# Mutating a nanobody against a DUF493 protein

The target is a DUF493 domain-containing protein from a Lentisphaerota bacterium.

Target sequence: MQPFAIDEAEVYPATHHFRIIITAGSASRGAIEALLADFTVASPLQAGHASAGGRYQSLQVAVHLPCRADHLRLDQALRAIKGVRILL

Starting nanobody, numbered sequentially along the chain: QVQLQESGGGLVQAGGSLRLSCAKSGRTSGTNVVGWFRQAPGKEREFVAAINLSTGRTNYADSVKGRFTILRDKGMNTAYLQMNSLEPEDTAVYYCAALNLSEDGLDLTFFWGQGTQVTVSS

A model of the two together, with the target as the first chain:
């Protein structure tokens, strides 16, 4: 039931680096790119390595987060994208 | 219900410019982002650009940075995509999209326009 909790000791503002694992070939990348217009991007979304067999794709992005509320909002929205499998 | 009305597509020669517009009526939940995606024949629909209509913050695909600009009107219900230095590889159907977070917070999806054709000839 519980999604992971963001570290309570986290200090804001901060730049956070996200690694996002999506189903390869899904519409998830475009949804993430559109969502990022709600946030201040420090390093643009880029593809990382794909899994063996090509089933999953790693994406990486860095985001400036002024406060915990924005961090929670981005975390929630990313997890709400259907093809997002893992958020690290 | 959200409805999106696109306009501005057409035929243009390489190096030329077009401006697309997308008017949003109705309300989306959880965000006020409108953007553009495009789909060339035989290819997947790909992100082009997005703007938050409330804040004006933008995001662009790498392939269009420096050539395309997304703008909003002062009424905050219309997005424009100014497309400069057009190349034949920009030929596609361009879809306006409005981002929506469901009321339970579990589904982030798009409302889609019907699309407008952009054709860039050599």
């Amino acid at each position: 039931m519980q999604p992971f909790a963001i570290d309570e000791a986290e200090v804001y503002p901060a730049t956070h680096h996200f690694r996002i694992i999506i189903t390869a070939g899904s519409a998830s990348r475009g949804a993430i790119e559109a969502l990022l217009a709600d946030f201040t991007v420090a390093s643009p979304l880029q593809a990382g390595h794909a899994s063996a067999g090509g089933r999953y794709q790693s994406l990486q992005v860095a985001v400036h987060l002024p406060c915990r509320a924005d961090h929670l909002r981005l975390d929630q929205a990313l997890r709400a994208i259907k093809g997002v499998r893992i958020l690290l | 219900q959200v409805q999106l009305q696109e306009s501005g597509g057409g035929l243009v020669q390489a190096g030329g410019s077009l401006r697309l517009s997308c008017a949003k009526s109705g309300r989306t939940s959880g965000t006020n982002v409108v953007g553009w995606f495009r789909q060339a024949p035989g290819k997947e629909r790909e992100f082009v650009a997005a703007i938050n209509l409330s804040t004006g913050r933008t995001n662009y695909a790498d392939s269009v940075k420096g050539r395309f600009t997304i703008l909003r009107d002062k009424g905050m219900n219309t997005a424009y995509l100014q497309m400069n230095s057009l190349e034949p590889e920009d030929t596609a159907v361009y879809y306006c999209a409005a981002l929506n977070l469901s009321e339970d917070g579990l589904d982030l999806t798009f409302f889609w326009g019907q699309g407008t054709q952009v054709t860039v000839s050599s």

Every complex described here was modeled, so structures and binding outcomes alike are predictions rather than measurements.

## 1. T55S/L108T

T55S/L108T scored far below the starting design, the first reference. In CDR3, Leu108 had rested against the target's Leu35, Ala80 and Ile81, sharing a backbone hydrogen bond with Ala80, while Thr55 in CDR2 had no lasting contact. Threonine offers less nonpolar surface than leucine, but the variant could not be placed reliably, leaving the cause open.

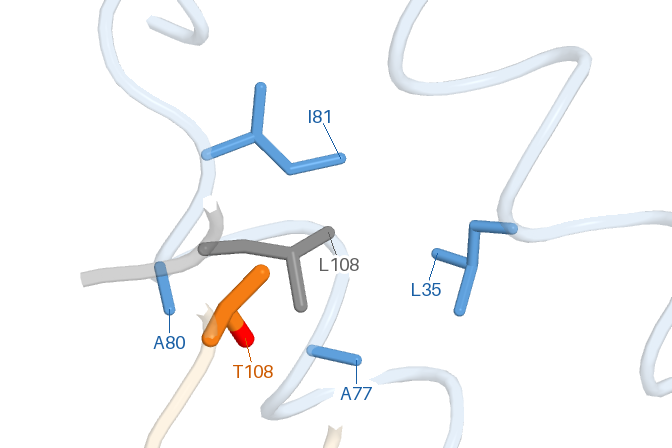
L108T, with the old side chain in gray, the new one in orange, and target residues Leu35, Ala77, Ala80 and Ile81 in blue. Dashes in these pictures mark polar contacts in a single prediction; the description keeps to bonds found in a majority of the models.

## 2. A50I/D107S

A50I/D107S gave a large predicted loss. Ala50 in CDR2 had sat against Ala34 on a target helix, and Asp107 in CDR3 only grazed the target's Ala80. No dependable complex emerged, though an alanine pair suggests a close fit that isoleucine might crowd.

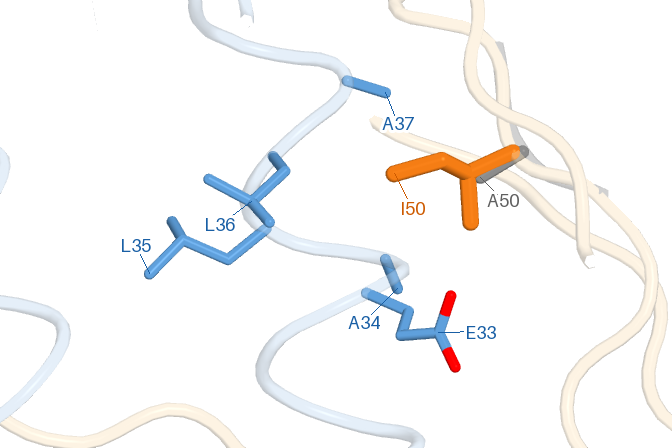
A50I overlaid on the reference pose, beside target residues Glu33 to Ala37.

## 3. V33Q/D107I

V33Q/D107I was predicted to destabilize the complex severely. Val33 in CDR1 had made a nonpolar contact with the target's Ala37, which a longer, polar glutamine may suit poorly. Position 107 also lost its charge, and the uncertain model could not separate the two effects.

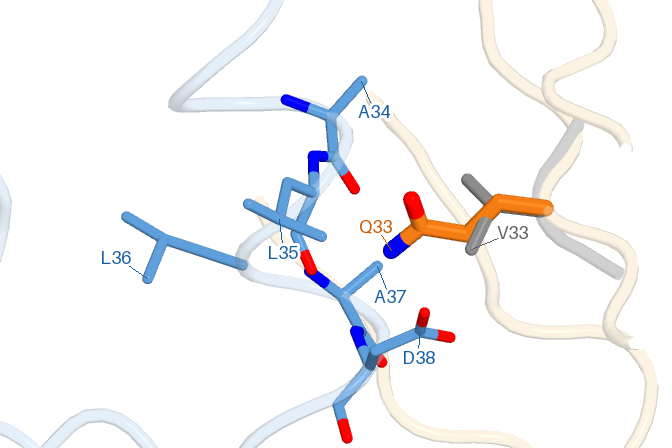
V33Q superimposed on the reference pose, near target residues Ala34 to Asp38.

## 4. V33P/L106V

V33P/L106V was a much poorer predicted binder. Proline removed a backbone NH where Val33 had met the target's Ala37, and valine shortened a CDR3 residue that just brushed the target's Ala80. The binding mode was unresolved, but two failures involving Val33 hinted that its compact shape mattered.

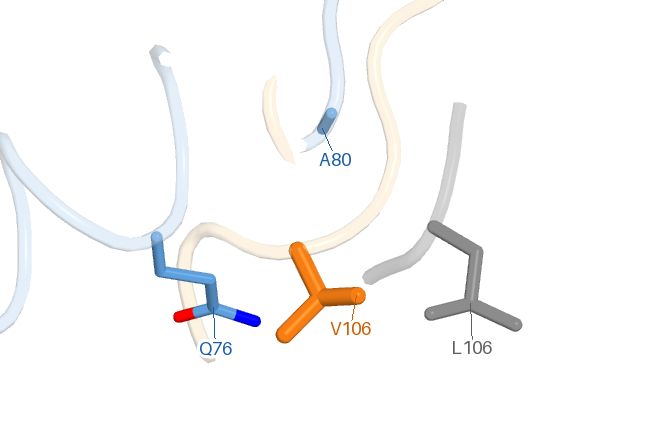
L106V laid onto the reference pose, with target Gln76 and Ala80.

## 5. I51M/L108H

I51M/L108H underperformed badly in silico. Ile51 in CDR2 had been marginal to the interface, near the target's Ala37. Histidine put a polar ring where Leu108 had met the target's Leu35, Ala80 and Ile81, a plausible mismatch, although the model was too uncertain to confirm it.

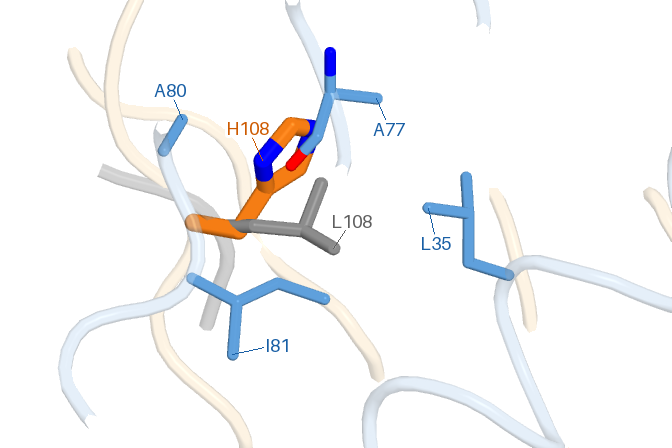
L108H beside target Leu35, Ala77, Ala80 and Ile81.

## 6. L101Q/L106D

With L101Q/L106D, the predicted loss was large. Both CDR3 leucines had only skimmed the target's Ala80, and their polar replacements left no credible pose. Such light contacts do not explain the result; perhaps the leucines supported the loop itself.

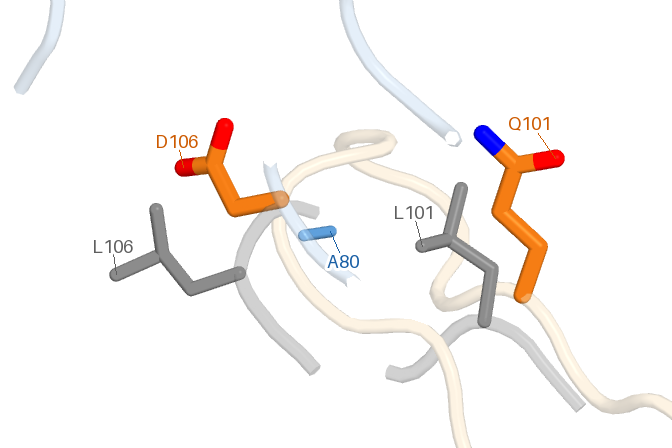
L101Q and L106D near target Ala80.

## 7. N52F/L108E

N52F/L108E scored well below the reference and yielded no trustworthy complex. Phenylalanine could not reproduce the hydrogen bond from Asn52 in CDR2 to the target's Asp38, and glutamate brought a charge to Leu108's nonpolar site. Either could have been costly.

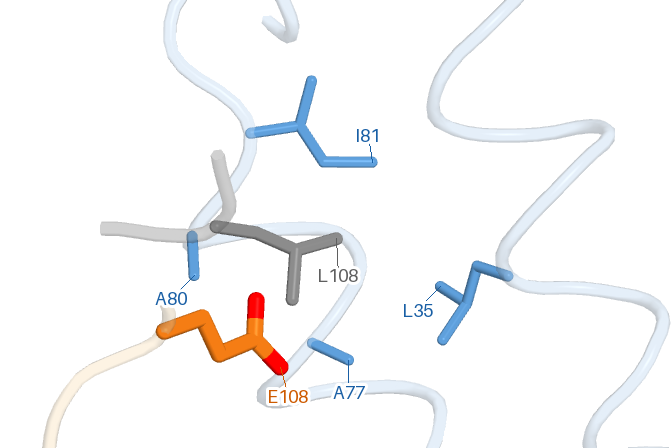
L108E overlaid on the reference pose, facing target Leu35, Ala77, Ala80 and Ile81.

## 8. D107M/L108F

D107M/L108F was a poorer predicted binder. Met107, like the aspartate, hardly reached the target's Ala80. Phe108 kept contact with the target's Ala80 and Ile81, but the pose shifted, it exchanged Leu35 for Ala31, and the backbone hydrogen bond to Ala80 disappeared. The ring may have been too bulky to let the two backbones pair.

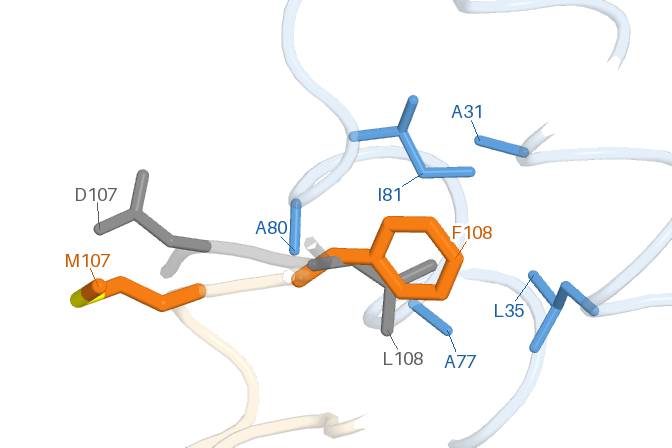
D107M and L108F with target Ala31, Leu35, Ala77, Ala80 and Ile81.

## 9. D107E/F110L

D107E/F110L produced a predicted gain. The longer Glu107 lay against the target's Lys82, a complementary charge that aspartate had not reached. Also in CDR3, Phe110 had covered the target's Ala31 and Ala34, whereas Leu110 touched only Ala31. The pose shifted, and the binder's Leu99 picked up Ala34. Extra reach at 107, reduced bulk at 110 or both may have helped, and the pair entered the reference.

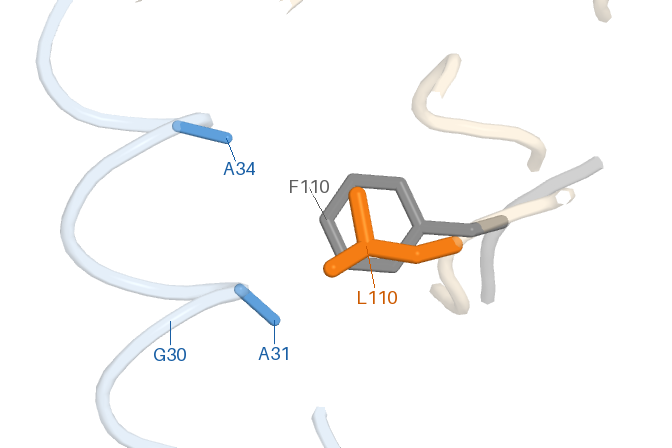
F110L beside target Gly30, Ala31 and Ala34.

## 10. T31N/N59D

T31N/N59D fell far below the new reference in silico, with no reliable pose. Thr31 in CDR1 had hydrogen-bonded to the target's Asp38. Asn59 in CDR2 had bonded to the backbone of the target's Glu33 and touched Leu36 and Ala37. Aspartate lacks asparagine's donor group and would put a negative charge beside Glu33, though the change at 31 may also have hurt.

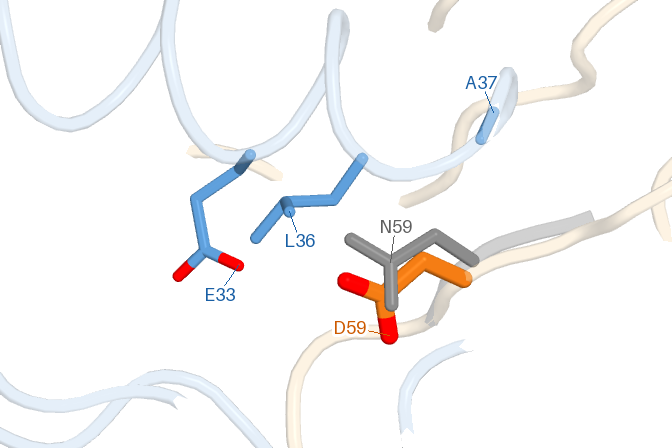
N59D superimposed on the reference pose, with target Glu33, Leu36 and Ala37.

## 11. R57N/L99H

R57N/L99H was predicted to weaken the complex greatly. Arg57 in CDR2 had lightly touched the target's Ala37 through Thr40; Asn57 brushed only Ala37 and Asp38. His99 in CDR3 retained leucine's contacts with the target's Ala34 and Leu35 and added a hydrogen bond to the Ala31 backbone. The binder's Leu108 and Thr109 also engaged the target's Lys82, but its Thr31 now touched Asp38 without hydrogen bonding.

The new contacts did not rescue the variant. Losing that bond, removing a positive charge near Asp38 or burying a polar ring may have outweighed them.

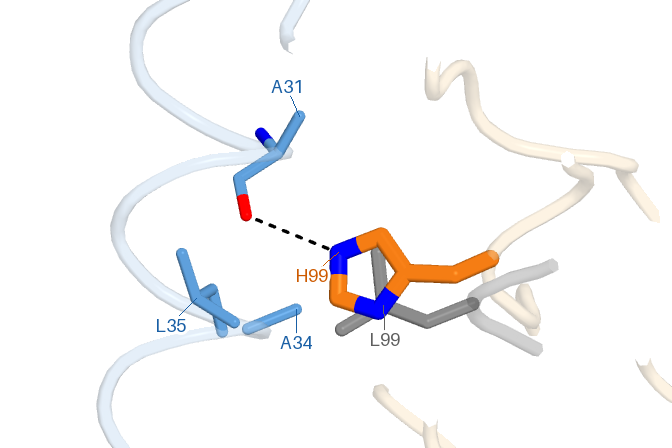
L99H against target Ala31, Ala34 and Leu35.

## 12. N52T/L108F

N52T/L108F brought a steep predicted loss and could not be positioned with confidence. Threonine can hydrogen-bond, but may be too short to replace Asn52 at the target's Asp38. Leu108, by now against the target's Ala77, Ala80 and Ile81, again became the ring that had accompanied a lost backbone bond in variant 8.

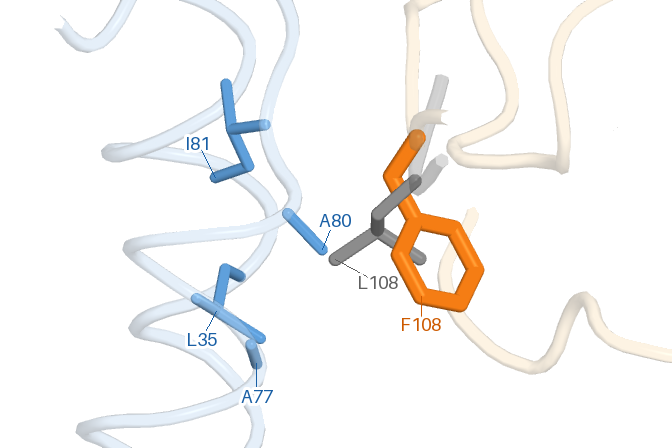
L108F with target Leu35, Ala77, Ala80 and Ile81.

## 13. A50I/E107M

A50I/E107M underperformed by a wide margin in silico. Isoleucine again added bulk opposite the target's Ala34, while methionine removed the negative charge beside its Lys82. Without a settled pose, neither could be singled out.

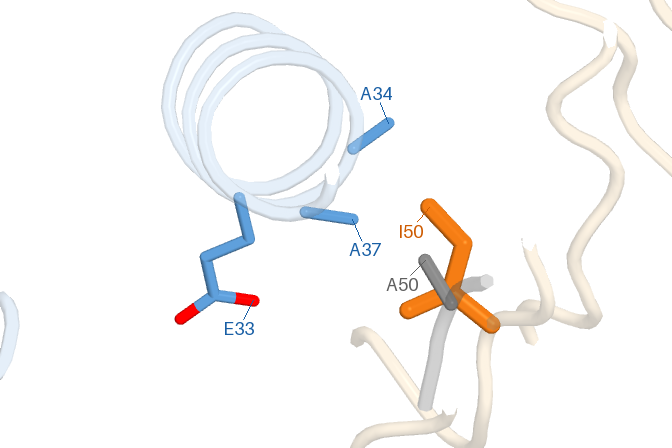
A50I near target Glu33, Ala34 and Ala37.

## 14. A50I/N52W

A50I/N52W was a far poorer predicted binder, with no convincing complex. Both mutations enlarged CDR2 residues facing the target helix, one at Ala34 and the other replacing Asn52's bond to Asp38. Crowding was a reasonable inference, since all three variants carrying Ile50 had failed, albeit with different partners.

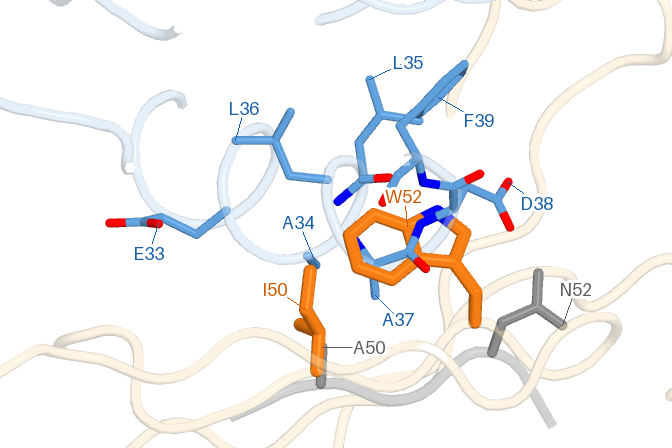
A50I and N52W laid onto the reference pose, along target residues Glu33 to Phe39.

## 15. S29F/L108T

S29F/L108T outperformed the reference in silico. Position 29 in CDR1 made no persistent target contact as either residue. Thr108 preserved leucine's contacts with the target's Ala80 and Ile81, including the Ala80 backbone bond, and replaced simple packing against Ala77 with a hydrogen bond to its backbone. Elsewhere, the binder's Val33 regained the target's Ala37, while Ala50 and Leu99 lost Ala34.

Threonine's methyl and hydroxyl groups seem suited to a nonpolar site bordered by accessible backbone. Yet L108T had also appeared in variant 1, so its value may depend on the shifted pose or on its partner mutation, and Phe29 could have contributed indirectly. Both mutations were carried forward.

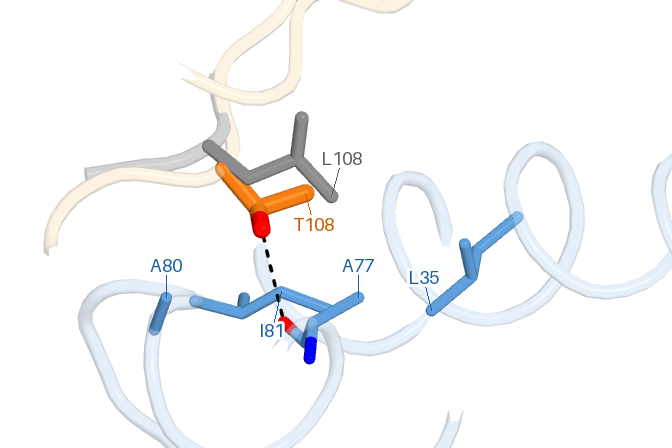
L108T alongside target Leu35, Ala77, Ala80 and Ile81.

## 16. S54D/T55S

S54D/T55S scored about level with the reference. Neither CDR2 position engaged the target consistently before or after, which fits the neutral result, and the mutations were not kept. T55S being tolerated here suggested that variant 1 had suffered from L108T in the starting context.

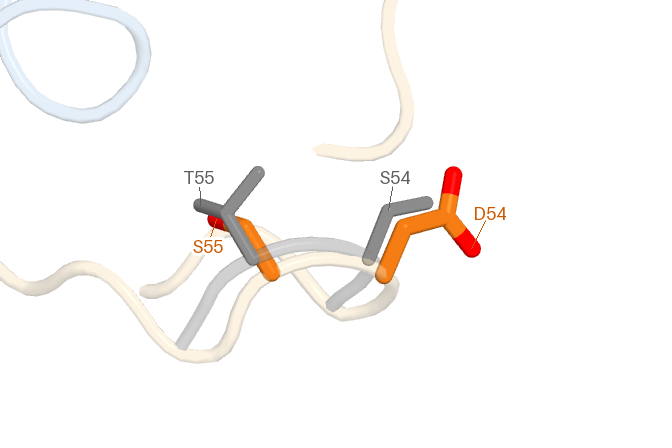
S54D and T55S, with no target residue close enough to draw.

## 17. N100V/E103R

N100V/E103R was predicted to stabilize the complex. Neither CDR3 position held a target contact, with old or new side chains. However, the binder's Leu99 recovered the target's Ala34, and framework residue Asp62 gained a hydrogen bond to the target's Gln46. Direct contacts cannot account for the gain, which may reflect altered loop shape or overall charge. This variant became the reference.

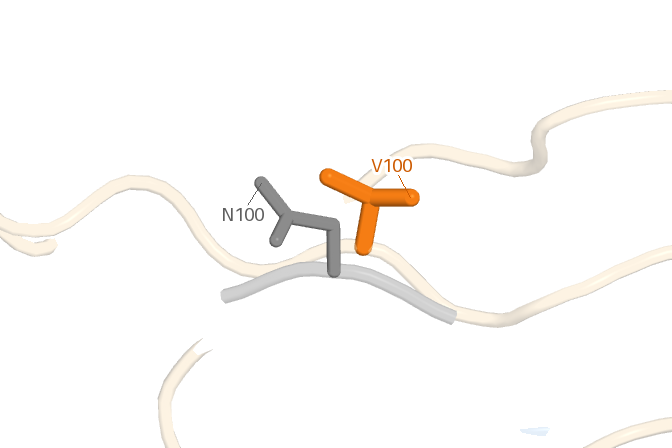
N100V, with no target residue near enough to show.

## 18. R57P/L110H

R57P/L110H led to a large predicted loss and an indeterminate pose. Arg57 had lain along the target's Ala37, Asp38 and Phe39, hydrogen-bonding to the Asp38 backbone. Proline offers neither that reach nor a donor, and histidine made Leu110's contact with the target's Ala31 more polar. Both were plausible liabilities.

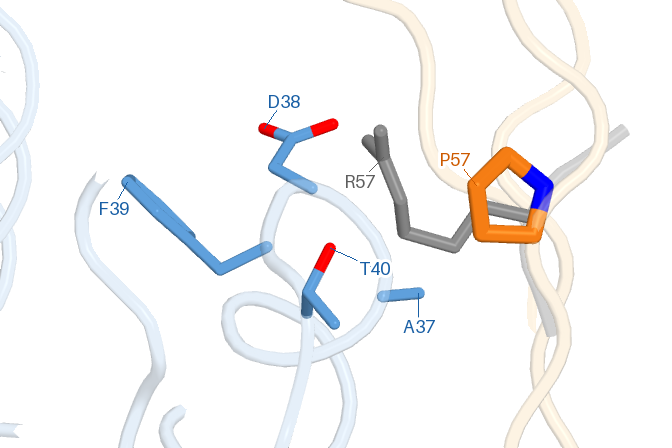
R57P overlaid on the reference pose, with target Ala37, Asp38, Phe39 and Thr40.

## The best design and what the target favors

Variant 17 was the best overall, carrying S29F/N100V/E103R/D107E/L108T/F110L. It was a far better predicted binder than the start, with a confidently modeled interface.

Final sequence: QVQLQESGGGLVQAGGSLRLSCAKSGRTFGTNVVGWFRQAPGKEREFVAAINLSTGRTNYADSVKGRFTILRDKGMNTAYLQMNSLEPEDTAVYYCAALVLSRDGLETTLFWGQGTQVTVSS

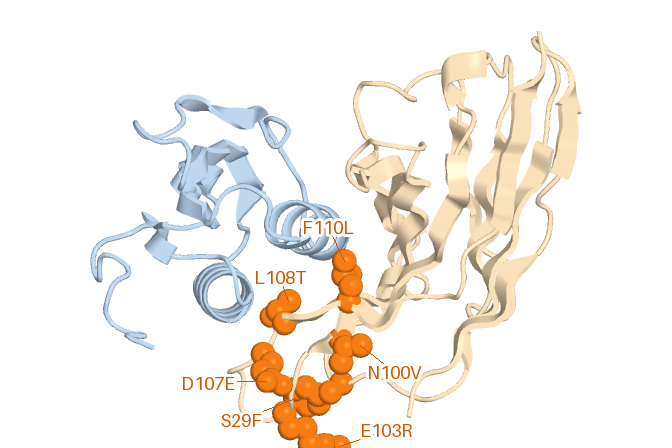
The final complex, with the target in pale blue, the binder in pale orange and the side chains that differ from the start as orange spheres.

The predictions favored nonpolar cover for the small residues of the target helix running from Gly30 to Asp38. The binder's Phe37 met Gly30, Leu110 met Ala31, Leu99 met Ala34 and Leu35, and Val33 met Ala34 and Ala37, with a small Ala50 nearby.

Around that patch, the models favored hydrogen-bond donors for the target's acidic residues: Thr31, Asn52 and Arg57 at Asp38, and Asn59 at Glu33, against which the binder's Phe47 also rested. Asp62 added a bond to the target's Gln46. At the target's Ala77, Ala80 and Ile81, the best design used a compact Thr108 that combined packing with bonds to the backbone, a choice that succeeded only in the later context. Glu107 arrived with a gain, although its contact with the target's Lys82 was not among those defining the final interface.

The predictions argued against extra bulk at binder positions 50 and 52, rings or a negative charge at 108, glutamine or proline at 33, polar replacements for the CDR3 leucines at 99, 101, 106 and 110, and loss of the donors facing Glu33 and Asp38. Because mutations always came in pairs, these preferences remain inferences about individual positions.